User: The target is transcription elongation factor GreA: MTQTSENVTWLTQEAYDQLKAELEYLSGPARVEIAKKIEAAREEGDLRENGGYHAAKEEQGKQELRVRQLTQLLQHAKVGEAPADTGVVAPGMVVTIAFDGDPDDSLTFLLASREYASSDIETYSPQSPLGSGVNGKKVGEDASYELPNGRTASVKILEAKPYQS
The starting nanobody is: QVQLVESGGGLVQPRGSLRLSCAASGFTGRGYRMSWYRQAPGKEREMVSTIWIAKGSTNYSDSVKGRFTISRDNAKNTVYLHMNSLKPEDTAVYYCNARSPFGNPWGQGTQVTVSS

Backbone model:
């Protein structure tokens, strides 16, 4: 059974704690609050307040989706441990790439989940086209990925270092 | 889908000033660069100025250095080319271009004409 390793998400402790607090709020107090809004909208002259009822139901649906997303993310999170400094791109690394091999046309980013809200660095998911294209590559190696228009982008890995929080 | 729209071109007298704008949509984050190029009739398209959004660094061709300034408004995702001390040889169609993880789009261009 190797399927669970494909869903591992690296997070700093700070990011994990923030997402966990959000999940606890949404799955507890926020559920109670939205349920009360829905019931009150139904009881207070629903014909005149149908827009309020529908708005509350829509909010509830968005909250429940977020709860499911966070639950799955946190269940598969690997927290706090930086990856090894091997020169091979892995989640939790800060990666520098050169577009078309031109070192002057470069991008530096953190390879990590887009849910990483505490970072001031540009972040791309390992499941994104760019992220999946560079993940597992060695420094000095070329990588490619598909652009939205169907064309292929080509990059060279200039640097990959563990993120230091 | 990443898209770029230029504006601000027009007819201007020598030694005049003009500001071009390049509005970008479909970009997320700061992991891209924006460049201005120009193409005069009968000539190849040439780089004018570049700004790397995350680094904040800029570069200028020798022909415009000291007269043109590239800048940006992060909130509007817009890059500007401030052109001063304009000369007849600056007459061209000006294009913006991006290099990003999502593609390298070009705008359709905006005409700048410096009367002689």
């Amino acid at each position: 059974m190797t399927q669970t390793s494909e869903n591992v998400t690296w997070l700093t402790q700070e990011a994990y704690d923030q997402l966990k607090a959000e999940l606890e709020y949404l799955s507890g107090p926020a559920r109670v609050e939205i349920a009360k809004k829905i019931e009150a909208a139904r009881e207070e002259g629903d014909l005149r307040e149908n827009g309020g009822y529908h708005a509350a139901k829509e909010e509830q649906g968005k909250q429940e989706l977020r709860v499911r997303q966070l639950t799955q993310l946190l269940q598969h999170a690997k927290v706090g441990e930086a990856p090894a400094d091997t020169g091979v791109v892995a989640p939790g690394m800060v990666v520098t790439i050169a577009f078309d091999g031109d070192p002057d046309d470069s991008l530096t980013f953190l390879l990590a989940s887009r849910e990483y809200a505490s970072s001031d660095i540009e972040t791309y998911s390992p499941q994104s086209p760019l992220g999946s294209g560079v993940n597992g590559k060695k420094v000095g190696e070329d990588a490619s990925y598909e652009l939205p228009n169907g064309r292929t982008a080509s990059v060279k890995i200039l640097e990959a270092k563990p993120y230091q929080s | 889908q990443v898209q770029l729209v230029e504006s601000g071109g027009g007819l201007v007298q020598p030694r005049g000033s003009l500001r071009l704008s390049c509005a970008a949509s479909g970009f997320t984050g700061r992991g891209y660069r924006m460049s201005w190029y120009r193409q005069a009739p009968g000539k190849e398209r040439e780089m004018v100025s570049t700004i790397w959004i995350a680094k904040g660094s800029t570069n200028y061709s020798d022909s415009v250095k000291g007269r043109f300034t590239i800048s940006r408004d992060n909130a509007k995702n817009t890059v500007y080319l401030h052109m001063n001390s304009l000369k007849p040889e600056d007459t061209a169609v000006y294009y913006c271009n991006a290099r990003s993880p999502f593609g390298n789009p070009w705008g359709q261009g905006t005409q700048v004409t410096v009367s002689s």
Where do they meet?

Model: The modelled site includes GreA's strand residues Phe99, Ser106 to Thr108, Tyr145 and Leu147, loop residues such as Asp104, Asp105, Glu122 and Tyr124, and Leu130 in a helix. All structures and binding outcomes here are computed, not measured. Nanobody numbering simply follows the sequence.

User: Can you tell me whether changing the binder's Arg33 to Phe damages the interface?

Model: Yes, predicted binding suffers. This CDR1 arginine forms a salt bridge with target Asp105. Phenylalanine cannot pair with that charge, and lies against target Glu122 in a different pose.

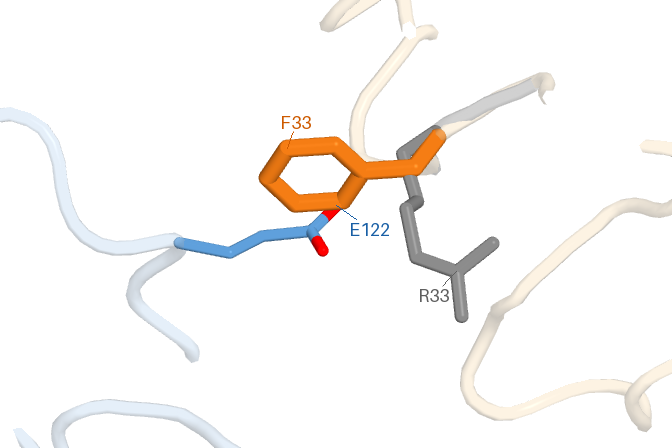
Arg33 (gray) to Phe (orange) with target Glu122 (blue), the old binder laid onto the new pose. In every panel, a dashed line is a polar contact in that particular model; the text goes by what most predictions agree on, which may be fewer bonds.

User: Does Arg99 to Gly hurt binding?

Model: Yes, the predicted loss is large. In CDR3, Arg99 rests against target Phe99 and forms salt bridges with target Asp100 and Asp105. Glycine removes that side chain, and the candidate finds no reliable pose.

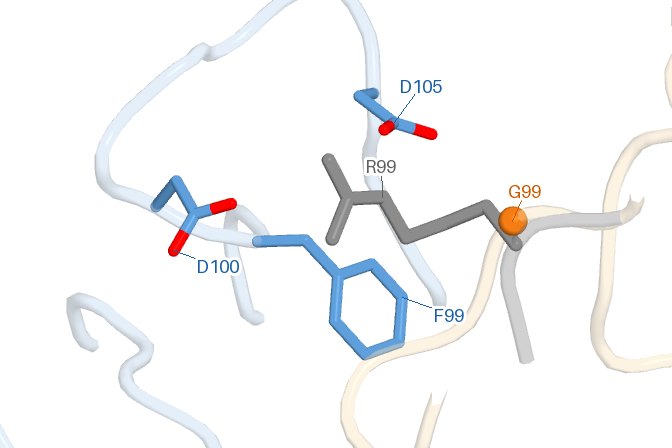
Arg99 to Gly, laid onto the earlier pose, with target Phe99, Asp100 and Asp105.

User: Does Arg33 to Lys match, exceed or fall short of the working design?

Model: It falls short in predicted binding. Lysine keeps both the packing and the salt bridge with target Asp105, so the contacts don't explain the drop.

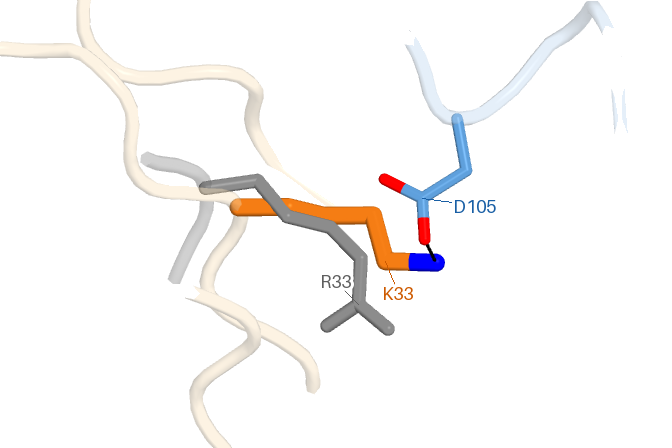
Arg33 to Lys, with target Asp105.

User: Does Trp52 to Arg bring stronger binding?

Model: No, modelled binding weakens. This CDR2 tryptophan hydrogen-bonds to the backbone of target Asp104, whereas arginine only grazes target Ser106. The added positive charge forms no salt bridge, despite the acids nearby.

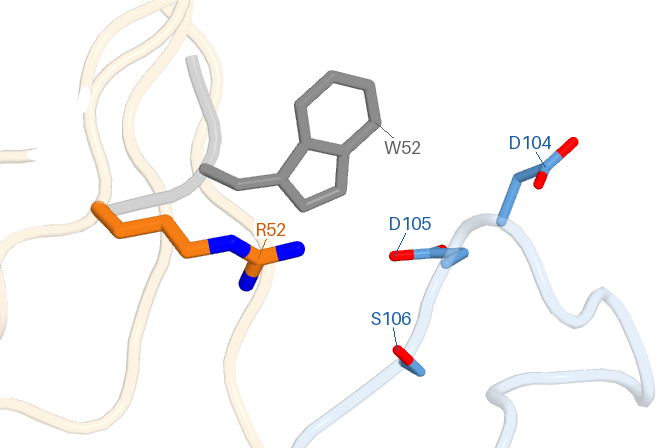
Trp52 to Arg, with target Asp104, Asp105 and Ser106.

User: Is Pro101 to Gly with Gly103 to Gln bad news?

Model: Yes, predicted binding falls sharply. In CDR3, Pro101 nestles among target Phe99, Leu107, Tyr124 and Leu130, while Gly103 brushes target Leu147. The candidate has no dependable pose. Lost hydrophobic packing is a plausible cause, but the two replacements cannot be separated.

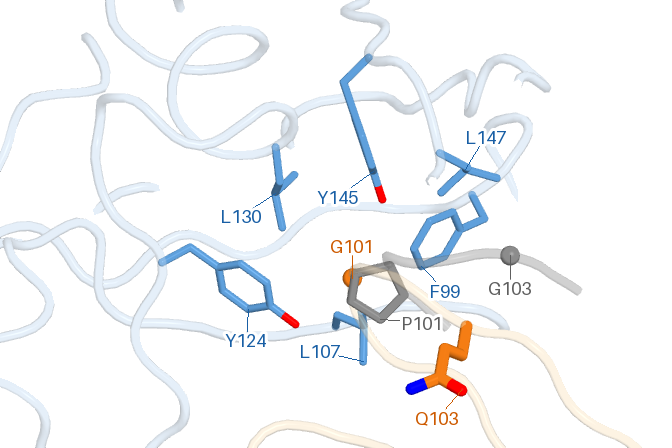
Pro101 to Gly and Gly103 to Gln, with target Phe99, Leu107, Tyr124, Leu130, Tyr145 and Leu147.

User: Would Lys55 to Phe damage the interface?

Model: Yes, binding is expected to suffer. This CDR2 position trades a hydrogen bond to target Ser106 for packing against target Ile121. The pose shifts, costing binder Trp52 its hydrogen bond, and binder Arg99 its bridge to target Asp100 and packing against target Asp105.

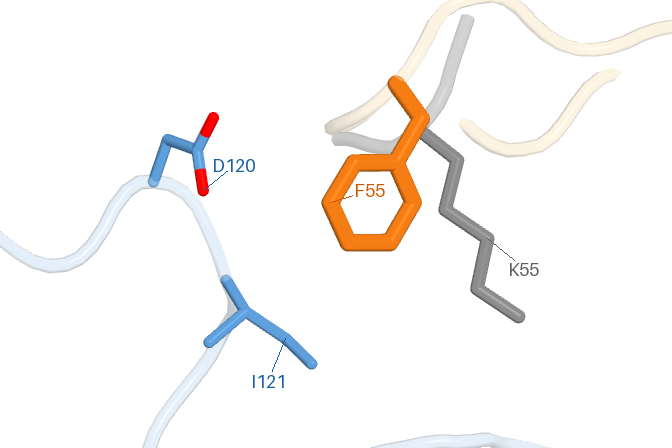
Lys55 to Phe with target Asp120 and Ile121, the old binder laid onto the new pose.

User: Does Gly31 to Glu hurt binding?

Model: No, it is predicted to help, and joins the working design. The CDR1 glycine only skims target Leu107 and Glu122. Glutamate packs against both and against target Thr108, whose backbone it hydrogen-bonds. Binder Phe102 also gains contact with target Pro148. These gains apparently outweigh losing binder Arg33's packing and Trp52's hydrogen bond.

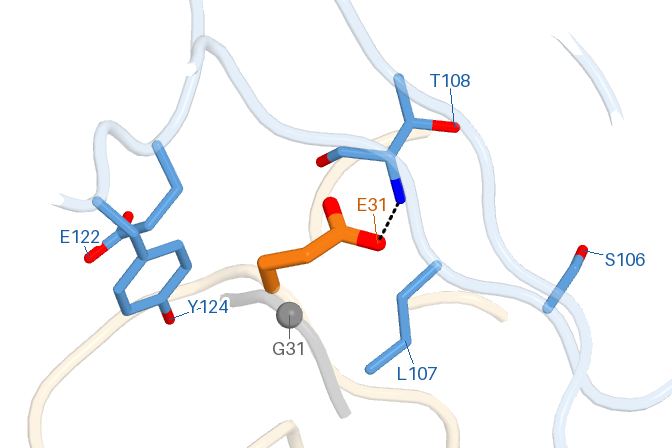
Gly31 to Glu, with target Ser106, Leu107, Thr108, Glu122 and Tyr124.

User: How does Gly29 to Phe compare with that working design?

Model: Its predicted binding falls far short. Gly29 in CDR1 has only faint contact with target Glu122, and phenylalanine leaves no trustworthy pose. The loop may need glycine's small size or flexibility.

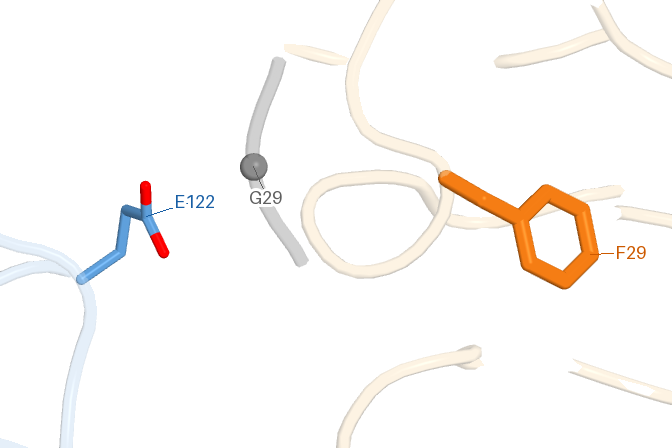
Gly29 to Phe, laid onto the earlier pose, with target Glu122.

User: Does Ser100 to Thr strengthen binding?

Model: Yes, predicted binding improves, and the replacement is kept. Either residue at this CDR3 position only brushes target Phe99 and Leu107, and binder Pro101 loses its packing against target Leu130, so the contacts leave the gain unexplained.

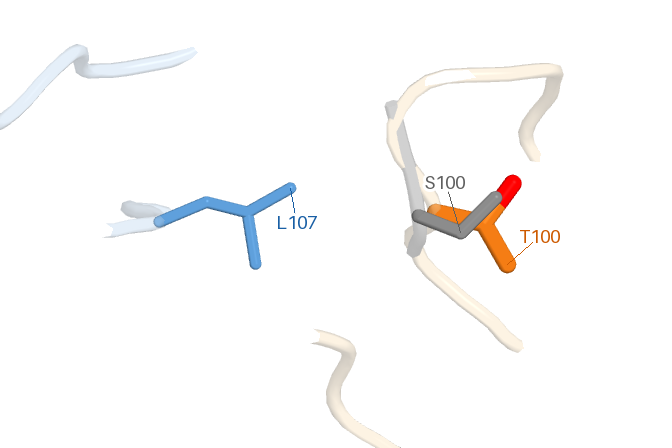
Ser100 to Thr, with target Leu107.

User: Is Tyr32 to Phe bad news for binding?

Model: Yes, computed binding drops. With or without its hydroxyl, this CDR1 ring hardly meets target Leu107, and the contacts offer no clear reason.

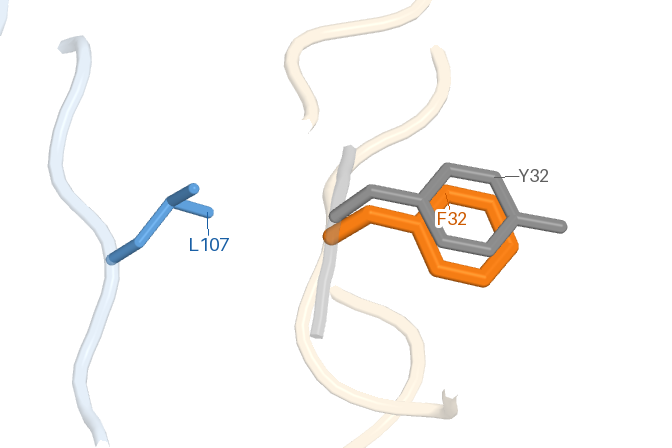
Tyr32 to Phe, with target Leu107.

User: Can you tell me whether Pro101 to Ala with Gly103 to Pro damages the interface?

Model: Yes, predicted binding suffers badly. Binder Pro101 packs against target Leu107 and Tyr124, with a backbone hydrogen bond to target Tyr145, but this candidate cannot be placed with confidence. Alanine may offer too little surface, proline at 103 may distort CDR3, or both.

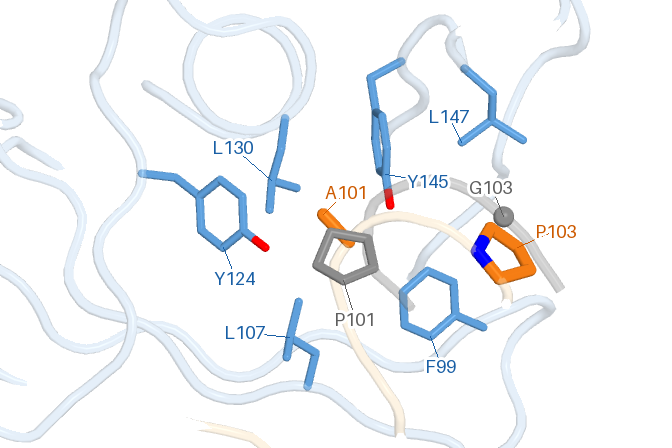
Pro101 to Ala and Gly103 to Pro, with target Phe99, Leu107, Tyr124, Leu130, Tyr145 and Leu147.

User: Does Arg99 to His hurt binding?

Model: Yes, severely in the prediction. Histidine, shorter and mostly neutral, loses arginine's salt bridges and only grazes target Ser106 and Leu107. The pose shifts, bringing binder Arg33 to target Glu122 and breaking binder Glu31's hydrogen bond to target Thr108.

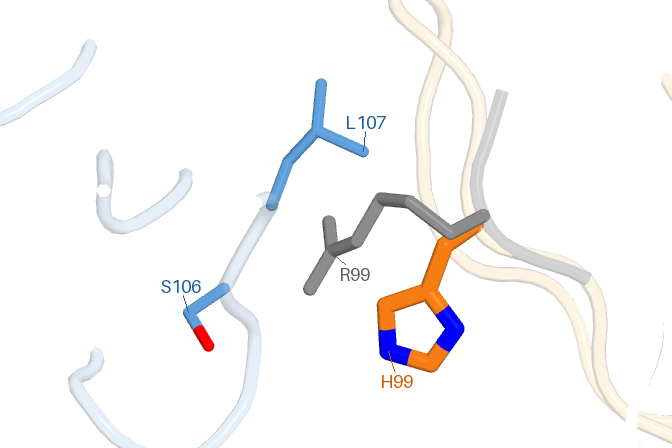
Arg99 to His with target Ser106 and Leu107, the old binder laid onto the new pose.

User: Does Arg99 to Leu match, beat or trail the working design?

Model: It trails far behind in predicted binding. Leucine still packs against target Phe99 and Asp105, but makes no salt bridges. Alongside the glycine and histidine candidates, this suggests the position needs arginine's charge and reach as well as packing.

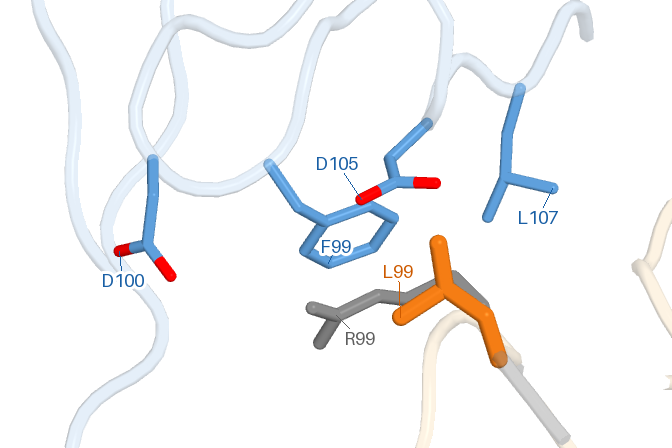
Arg99 to Leu, with target Phe99, Asp100, Asp105 and Leu107.

User: Does Pro101 to Val with Gly103 to Glu give stronger binding?

Model: Yes, modelled binding strengthens, and both enter the working design. Valine keeps the packing against target Tyr124 and the backbone bond to target Tyr145, exchanging target Leu107 for Leu130. Binder Glu103 has no lasting target contact. Binder Trp52 now packs against target Asp104 and hydrogen-bonds to target Ser106's backbone, while binder Arg99 loses its bridge to target Asp100. Branched valine may suit this hydrophobic patch, but neither replacement can be credited alone.

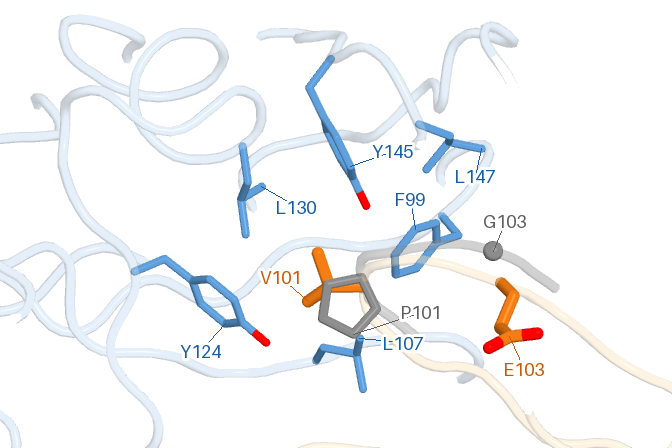
Pro101 to Val and Gly103 to Glu, with target Phe99, Leu107, Tyr124, Leu130, Tyr145 and Leu147.

User: Frankly, is Glu31 to Met bad news?

Model: Yes, predicted binding drops steeply. Glutamate lies against target Leu107, Thr108 and Glu122, while methionine yields no convincing pose. Since methionine is also long, glutamate's polar tip and its hydrogen bond to the target backbone probably matter.

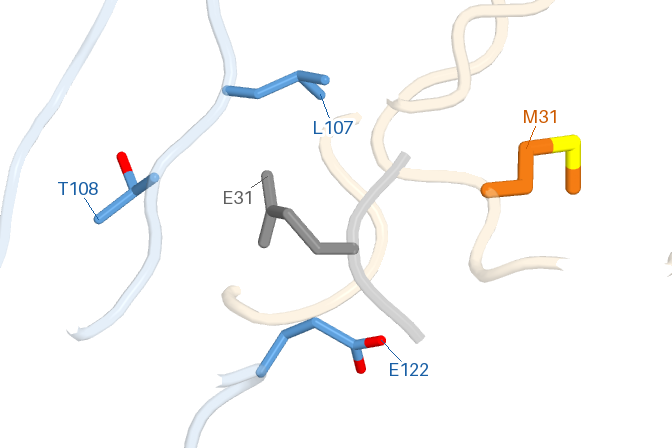
Glu31 to Met, laid onto the earlier pose, with target Leu107, Thr108 and Glu122.

User: Would Arg33 to Tyr damage the interface?

Model: Yes, a large loss is predicted. Tyrosine cannot supply the salt bridge to target Asp105, and no reliable pose emerges. Since phenylalanine and even lysine also fall short, the preference seems to be for arginine itself, beyond its charge.

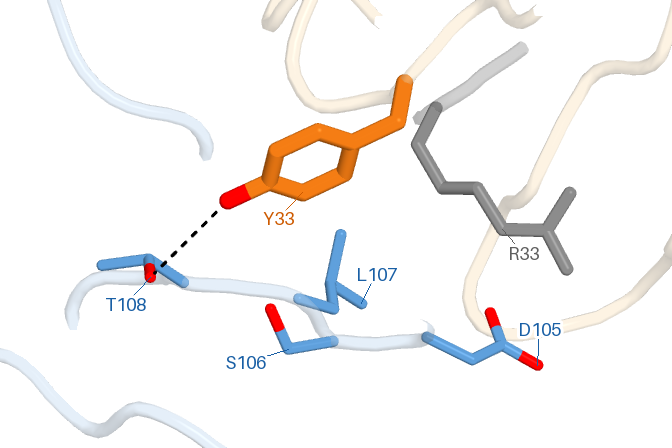
Arg33 to Tyr, with target Asp105, Ser106, Leu107 and Thr108.

User: Which design comes out best?

Model: The one combining Gly31 to Glu, Ser100 to Thr, Pro101 to Val and Gly103 to Glu. Its predicted binding is far better than the starting nanobody's, and its interface is modelled with confidence.

Its sequence is: QVQLVESGGGLVQPRGSLRLSCAASGFTGREYRMSWYRQAPGKEREMVSTIWIAKGSTNYSDSVKGRFTISRDNAKNTVYLHMNSLKPEDTAVYYCNARTVFENPWGQGTQVTVSS

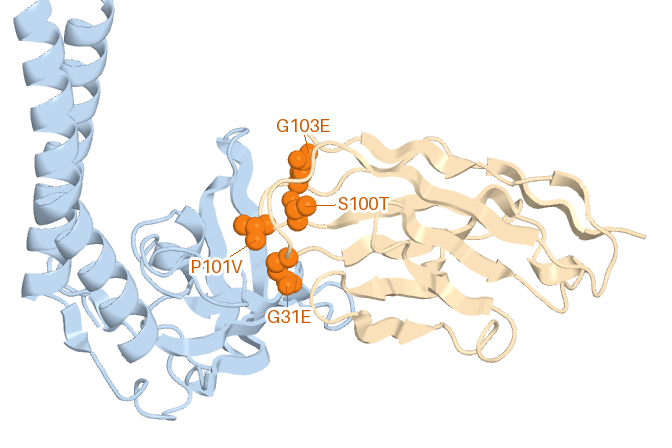
The final complex, with GreA pale blue, the binder pale orange and the changed side chains as orange spheres.

User: What does this target want from a binder?

Model: The predictions favor arginines at binder positions 33 and 99, both paired with target Asp105, and glutamate at 31, bonded to target Thr108's backbone. They favor tryptophan at 52 beside target Asp104 and Ser106, and a compact hydrophobic residue at 101 against target Tyr124 and Leu130, best as valine accompanied by Glu103. Binder Arg30 and Asn59 add hydrogen bonds and Phe102 adds packing, though no candidate tests them.

The predictions also prefer the binder's Gly29, Tyr32, Lys55 and Thr100, despite little direct contact in the final complex. They argue against replacing either paired arginine, against phenylalanine at 29, 32 or 55, methionine at 31 and arginine at 52, and against combining Gly101 with Gln103 or Ala101 with Pro103.